A binder to this site on the ester cyclase from Hymenobacter had to fit a largely nonpolar surface with few charged groups. Its helices and loops presented leucine, methionine and aromatic side chains, while glycines left stretches of backbone with no side chain to grip. The problem was to bury this uneven surface while accommodating its polar atoms.

Target sequence: MSTQTEENKAIIRRFNHEGITQGNVATLNELLAPDFVNRTAPAGMDAGPGGMHYFFLHILQPAFTNLQVDILDQVAEGDKVTTRKAIKGLHTGELLGLAPTHRPVTIDVIDIYRLREGRLIEHWGLTTLTDVMNQLTAN

Starting nanobody (VHH) sequence: QVQLVESGGGLVQPRGSLRLSCAASGFSISYLPMSWYRQAPGKEREMVSTIYIDPSNTNYSDSVKGRFTISRDNAKNTVYLHMNSLKPEDTAVYYCNAAFPFGGPWGQGTQVTVSS

Modelled complex:
Amino acid sequence: MSTQTEENKAIIRRFNHEGITQGNVATLNELLAPDFVNRTAPAGMDAGPGGMHYFFLHILQPAFTNLQVDILDQVAEGDKVTTRKAIKGLHTGELLGLAPTHRPVTIDVIDIYRLREGRLIEHWGLTTLTDVMNQLTAN
Amino acid sequence: QVQLVESGGGLVQPRGSLRLSCAASGFSISYLPMSWYRQAPGKEREMVSTIYIDPSNTNYSDSVKGRFTISRDNAKNTVYLHMNSLKPEDTAVYYCNAAFPFGGPWGQGTQVTVSS
């Protein structure tokens, strides 16, 4: 395990805590490189930094209170960090049009970031967001 | 449930027209870009058209530009694909997709067959 891979893991942990948990715009601007690309962005979604801003600040943050990210595992090799994490919160705001249910949620995520000089340049990710929304609509 | 349901496909003569509909439930399309894709037998699924959150902002593949029009009705939670001047090469299953961050729901698809 190189010093660079440990530094990269720490950067990703900071990105998750400050970007997701706190919705910190300055952190998003600092850590997302101008040429950042989300390779798993679907058609129509901004694959650049703006898409990540939209997701964290306009989808997640307004939908939940007590938002937190539990980092469950990280594996790093070369310039890539794979993270297994749980995004947790209380569903107190609209989530993509779904009215608040006041239920606690856990969204499981596995994603890969590639870094260059301490900044994020590529992302691949999978989430259980759709499953969570289905659970929230079930009585 | 989070769901997309396509309809409006069928058998049509060359140079004919069809209107596809994609009804969404369990989420509001007003928050997301929406897309149509198609997949012909033995081929990869390909993007046909995207409509952004601003409905005047649309994108089309070169093969359908000028013939197909995508639109959205946020009040009905529905996306449309108006297909004109249809050709045999437009024969495919057409799928609707919502641009959820990190991947979103797909519909079951609706078959469009343009006779040769």

All structures and binding effects here were model predictions, and experiments might show otherwise. Residues were numbered sequentially along each chain, without an antibody numbering scheme.

Initially, the binder's CDR3 placed Phe100, Pro101 and Phe102 against target residues including Met45, Phe55 and Leu96. CDR1 met the target's Glu94–Gly97 loop, and binder residues Pro33, Tyr37 and Tyr52 lay along its Pro42–Met45 loop. Each candidate was made from, and compared with, the best design so far, called the baseline.

## Candidate 1: I53Y

The CDR2 mutation I53Y scored far below the baseline. Ile53 had only grazed the target's Tyr54, and with tyrosine in its place no reliable complex was predicted. The ring may have been too bulky, although so light a contact did little to explain the loss.

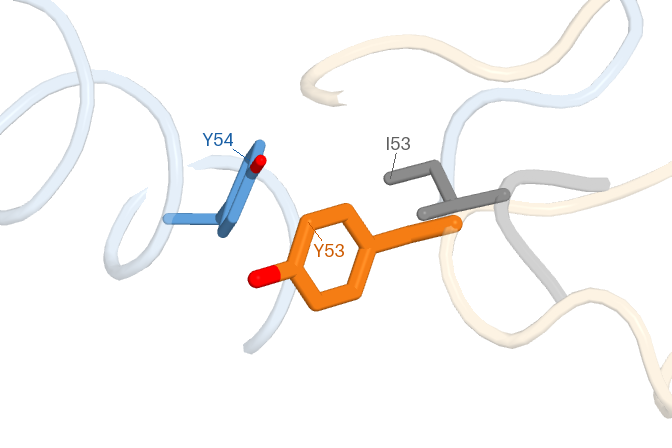
I53Y beside target Tyr54, with the old side chain in gray, the new one in orange and the target in blue. In every panel, a dashed line is a polar contact in that particular model; the text goes by what most predictions agree on, which may be fewer bonds.

## Candidate 2: Y52Q

Y52Q, also in CDR2, scored above the starting design and became the baseline. Tyr52 had rested against the target's Gly44, whereas glutamine hydrogen-bonded to that residue's backbone. A flexible amide plausibly suited exposed backbone better than a large ring did. The binder's Thr50 also gained contact with target Ala43 and Gly44, and its Ala99 with Met45, while its Pro101 left Ile59.

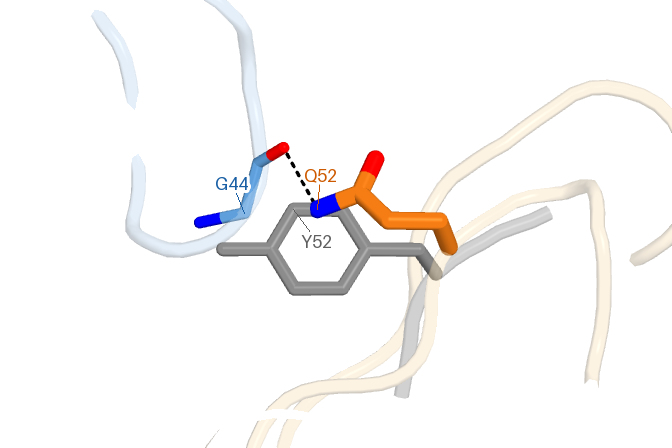
Y52Q with target Gly44.

## Candidate 3: A99M

With A99M in CDR3, the design fell far below the baseline. The alanine methyl group had fitted against the target's Pro42 and Met45, but the methionine variant could not be placed with confidence. There was probably too little room beside this loop for a long side chain.

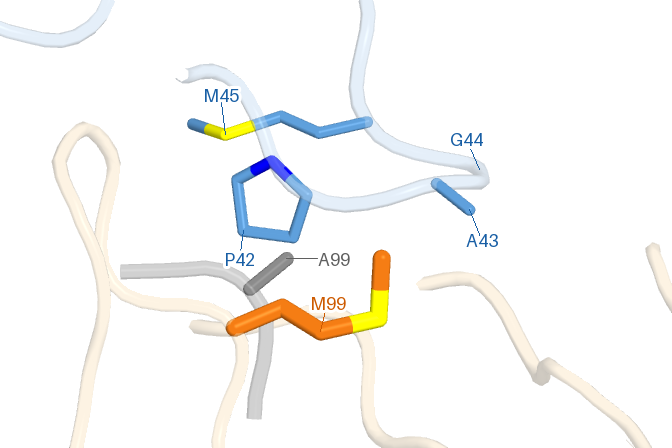
A99M with target Pro42, Ala43, Gly44 and Met45.

## Candidate 4: P33G

P33G in CDR1 scored above the baseline and was carried forward. Proline had packed against the target's Gly44, which glycine scarcely reached. The binder's Ala99 now met Gly44 and its Phe100 met Leu129, although Gly44 lost its contact with binder Thr50 and its hydrogen bond from Gln52. Removing the rigid ring may have let the neighbouring loops settle more comfortably.

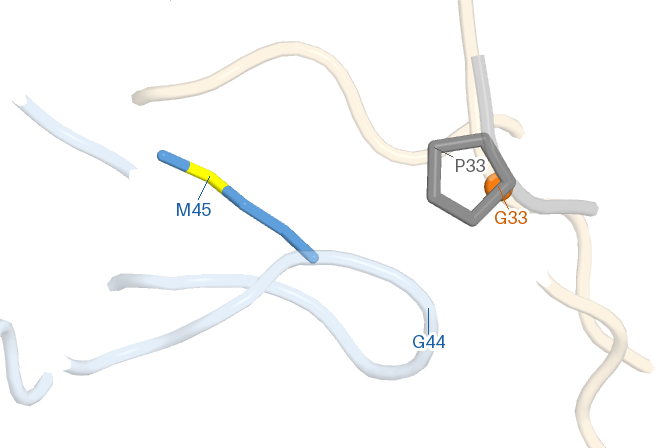
P33G with target Gly44 and Met45.

## Candidate 5: G26M

G26M in CDR1 scored about level with the baseline, which was left unchanged. Gly26 had only skirted the target's Leu98 and Met133, while methionine reached Thr137 on a helix. Losses elsewhere may have offset this gain: the binder's Gln1 gave up a hydrogen bond to Asn134, and its Phe100 and Phe102 parted from Leu129 and Gly125, respectively.

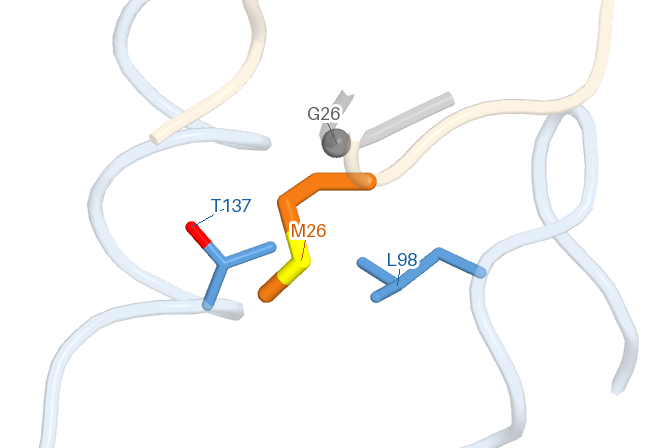
G26M with target Leu98 and Thr137.

## Candidate 6: Y31L and L32Y

Together, the CDR1 mutations Y31L and L32Y scored far below the baseline. Tyr31 had hydrogen-bonded to the target's Glu94, made a backbone hydrogen bond to Tyr54 and covered Leu96 and Gly97, while the binder's Leu32 also lay against Leu96. No dependable binding arrangement emerged for the pair. Leucine lacked tyrosine's hydroxyl, and a ring at position 32 may have caused crowding, but the effects could not be separated.

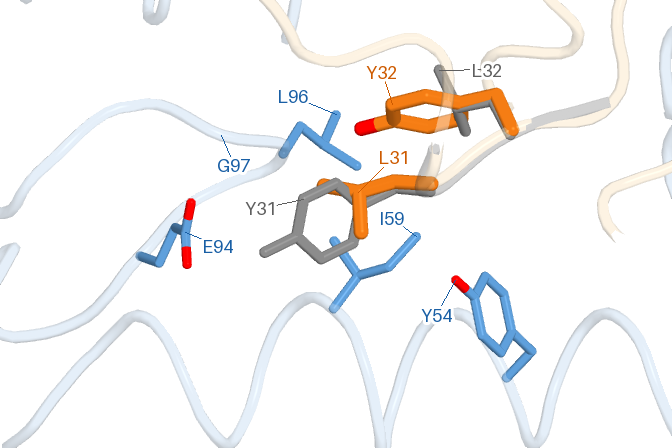
Y31L and L32Y laid onto the earlier design's pose, with target Tyr54, Ile59, Glu94, Leu96 and Gly97.

## Candidate 7: G26M and T50S

Combining G26M with T50S in CDR2 lifted the design above the baseline, and both mutations were kept. Met26 again reached the target's Thr137, and Ser50 preserved threonine's contact with Ala43. The binder's Ser35 joined it there and Phe100 gained target Thr130, while binder Val2 lost packing against Thr130 and Asn134, and Ala99 against Gly44.

Because G26M alone had made no clear difference to this same baseline, the gain appeared to require T50S, either by itself or with Met26. Removing a methyl group perhaps let the target's Ala43 nestle closer.

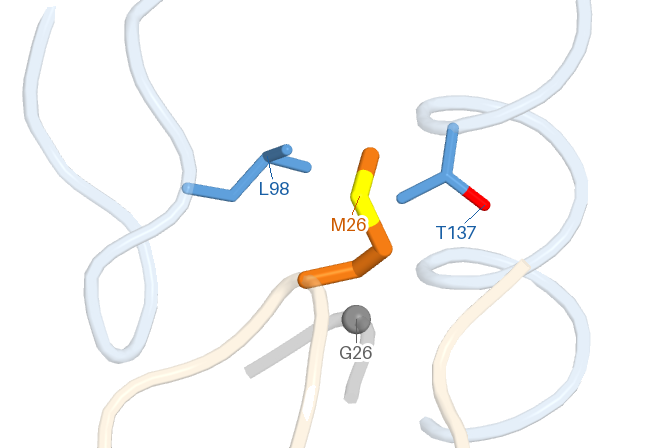
G26M with target Leu98 and Thr137.

## Candidate 8: F102L

The CDR3 mutation F102L scored below the baseline. Phe102 had spanned the target's Asn38, the helical Phe55 and the strand residues His123, Gly125 and Thr127. Leucine kept the strand contacts and added Thr40 and Leu126, but lost Asn38 and Phe55. This suggested that hydrophobicity alone was insufficient, and that the ring's reach or its aromatic pairing with Phe55 mattered.

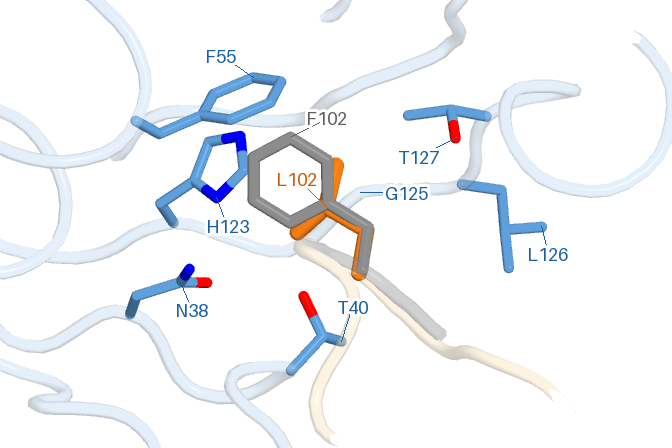
F102L with target Asn38, Thr40, Phe55, His123, Gly125, Leu126 and Thr127.

## Candidate 9: F27W

Enlarging a CDR1 aromatic through F27W put the design below the baseline. Both rings merely brushed the target's Leu96 and Met133, but contacts shifted around them. The binder's Tyr31 lost Gly97, its Phe100 exchanged Leu129 and Thr130 for Met133, and its Ala99 gained Gly44 and Met45. The cost may therefore have arisen indirectly, through the shape of the loops.

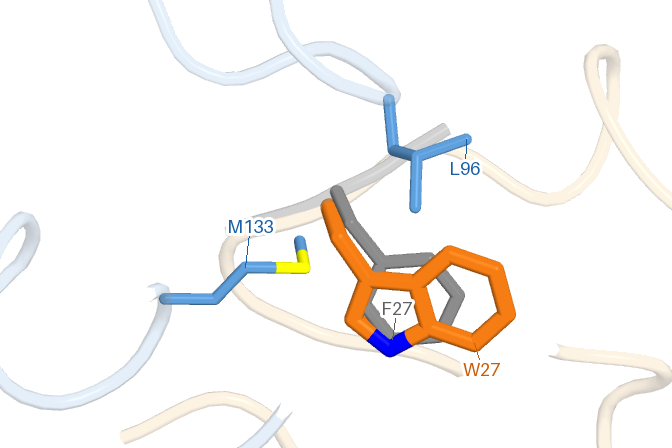
F27W with target Leu96 and Met133.

## Candidate 10: S28W

S28W in CDR1 scored far below the baseline. Ser28 had formed a backbone-to-backbone hydrogen bond with the target's Leu96. Tryptophan retained it, packed against Leu96 and Gly97, and added a hydrogen bond to the Gly97 backbone, while the binder's Phe100 lost Thr130. These contacts did not account for so large a drop, and showed that added interactions need not improve a design.

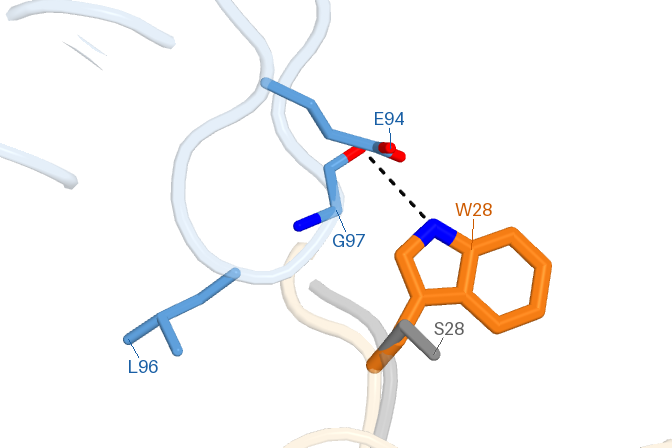
S28W with target Glu94, Leu96 and Gly97.

## Candidate 11: L32K

Introducing a charge into CDR1 with L32K sent the design far below the baseline. Leu32 had made a nonpolar contact with the target's Leu96, and the lysine variant yielded no trustworthy complex. A likely reason was the cost of stripping water from a charged amine in hydrophobic surroundings.

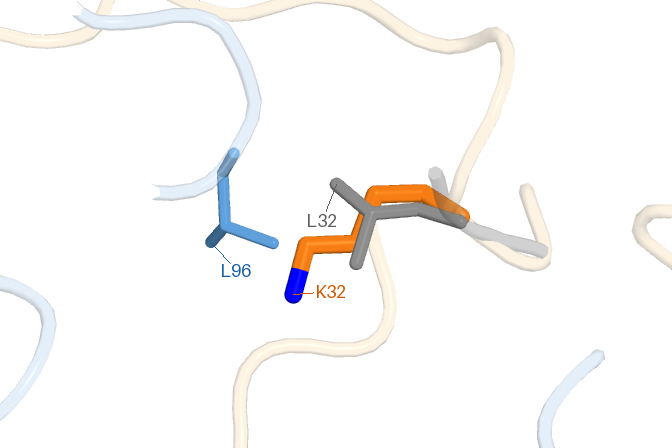
L32K laid onto the earlier design's pose, with target Leu96.

## Candidate 12: F102N and P105Y

The CDR3 pair F102N and P105Y scored far below the baseline. Phe102 had sat among the target's Phe55, His123 and their neighbours, whereas Pro105 had only just reached Thr130. The variant's position on the target was uncertain. Replacing the ring with a small polar amide was a plausible cause, given the F102L result, but exchanging proline for tyrosine could also have reshaped the loop.

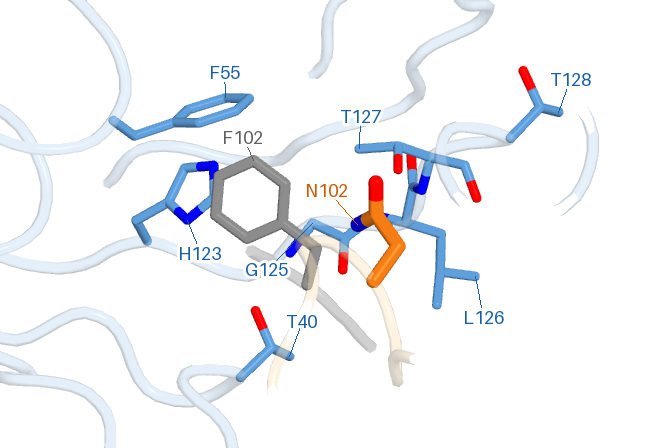
F102N laid onto the earlier design's pose, with target residues including Phe55, His123 and Thr127.

## Candidate 13: L32I

L32I in CDR1 scored above the baseline and was adopted. Isoleucine made less contact with the target's Leu96 than leucine had, and the gains appeared in CDR3. There Pro101 formed a backbone hydrogen bond to target Thr127 and Phe102 reached Met45, although Phe100 lost Leu129. Branching closer to the backbone may have helped CDR3 seat itself while keeping position 32 nonpolar.

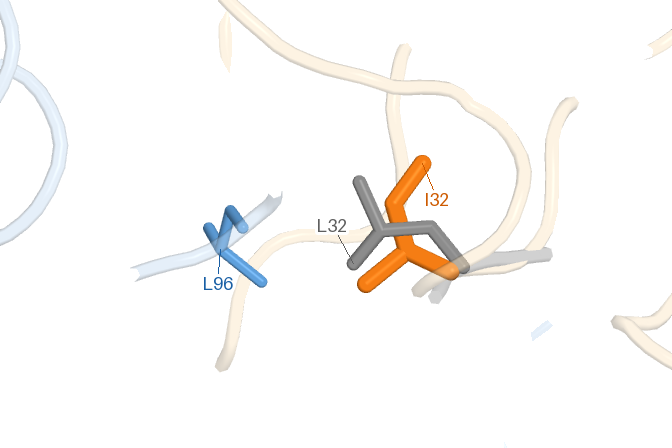
L32I with target Leu96.

## Candidate 14: S50L

The design carrying S50L in CDR2 scored far below the baseline. Serine had fitted against the target's Ala43, and no convincing placement was found with leucine. Together with the earlier change from threonine to serine, this pointed to a tight space that favored a small side chain.

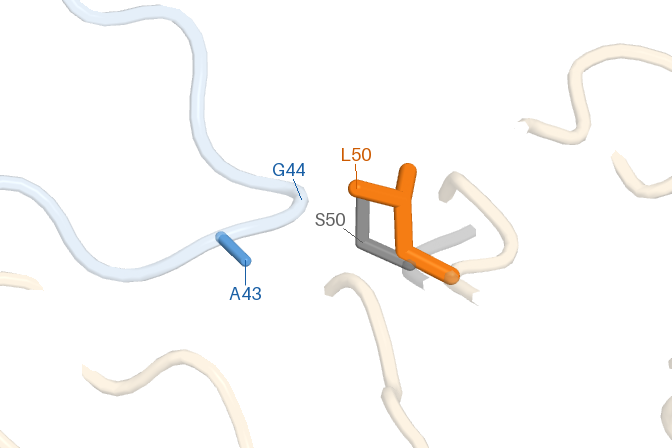
S50L with target Ala43 and Gly44.

## Candidate 15: S35M and G104K

S35M in CDR1 and G104K in CDR3 jointly scored far below the baseline. Ser35 had contacted the target's Ala43 and Gly104 had lain at the edge of Thr130, but the new complex could not be modelled reliably. Methionine may have crowded Ala43, or lysine may have disturbed a turn that needed glycine. Neither mutation was tested alone.

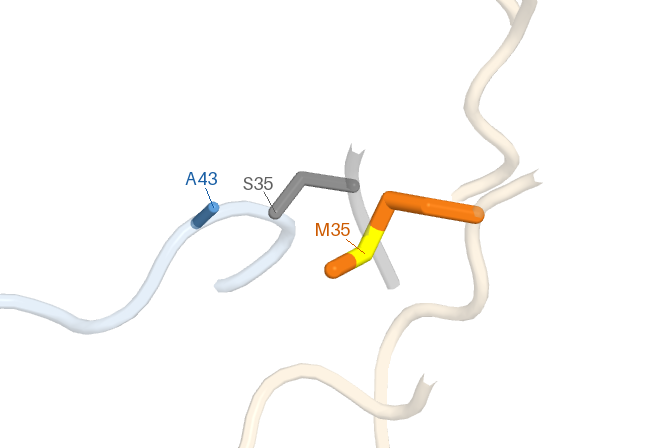
S35M with target Ala43.

## Candidate 16: F27I

F27I in CDR1 came in below the baseline. Like phenylalanine, isoleucine hardly touched the target's Leu96 and Met133. However, the binder's Pro101 lost its hydrogen bond to Thr127 and its Phe102 lost Met45 and Gly125, while its Ala99 gained Gly44. Since larger and smaller replacements both fared worse, Phe27 probably helped to support the binding loops.

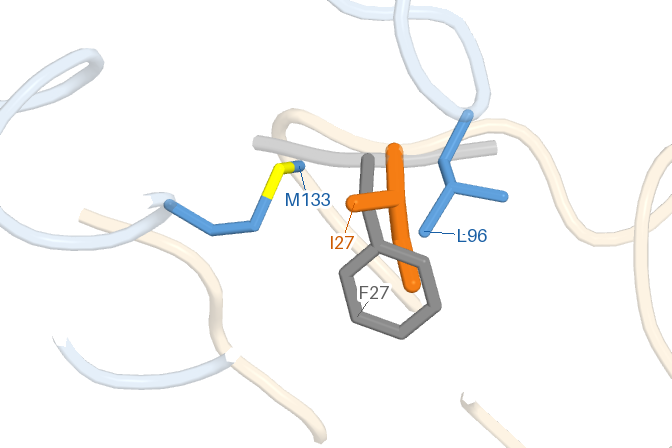
F27I with target Leu96 and Met133.

## The resulting design

The best design was candidate 13, which carried G26M, L32I, P33G, T50S and Y52Q. It scored far above the starting nanobody, and its interface was predicted with confidence.

Final sequence: QVQLVESGGGLVQPRGSLRLSCAASMFSISYIGMSWYRQAPGKEREMVSSIQIDPSNTNYSDSVKGRFTISRDNAKNTVYLHMNSLKPEDTAVYYCNAAFPFGGPWGQGTQVTVSS

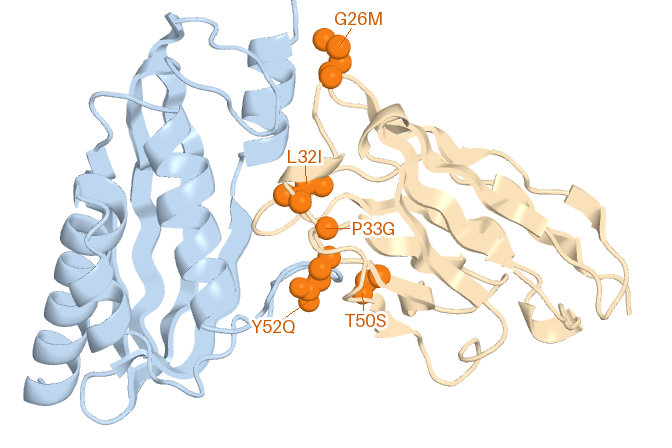
The whole final complex, with the target in pale blue, the binder in pale orange and side chains that differ from the start as orange spheres.

The predictions favored a hydrophobic CDR3 at the centre of the interface. Its Phe100 lay against target Leu96 and Thr130, its Pro101 against Met45, Phe55 and Ile59, and an aromatic ring at position 102 bridged Phe55 and the strand bearing His123. In CDR1, the Ser28 backbone and Tyr31 held the target's Glu94–Gly97 loop, with phenylalanine preferred at position 27 and isoleucine at 32. The binder's Gln1, Val2 and Met26 met the target helix running from Met133 to Thr137.

Opposite the target's Pro42–Met45 loop, the predictions favored small binder residues, namely Gly33, Ser35, Ser50 and Ala99, with glutamine over tyrosine at position 52. They disfavored the bulkier replacements tried at binder positions 28, 50, 53 and 99, lysine at 32, and the loss of phenylalanine at 27 or 102.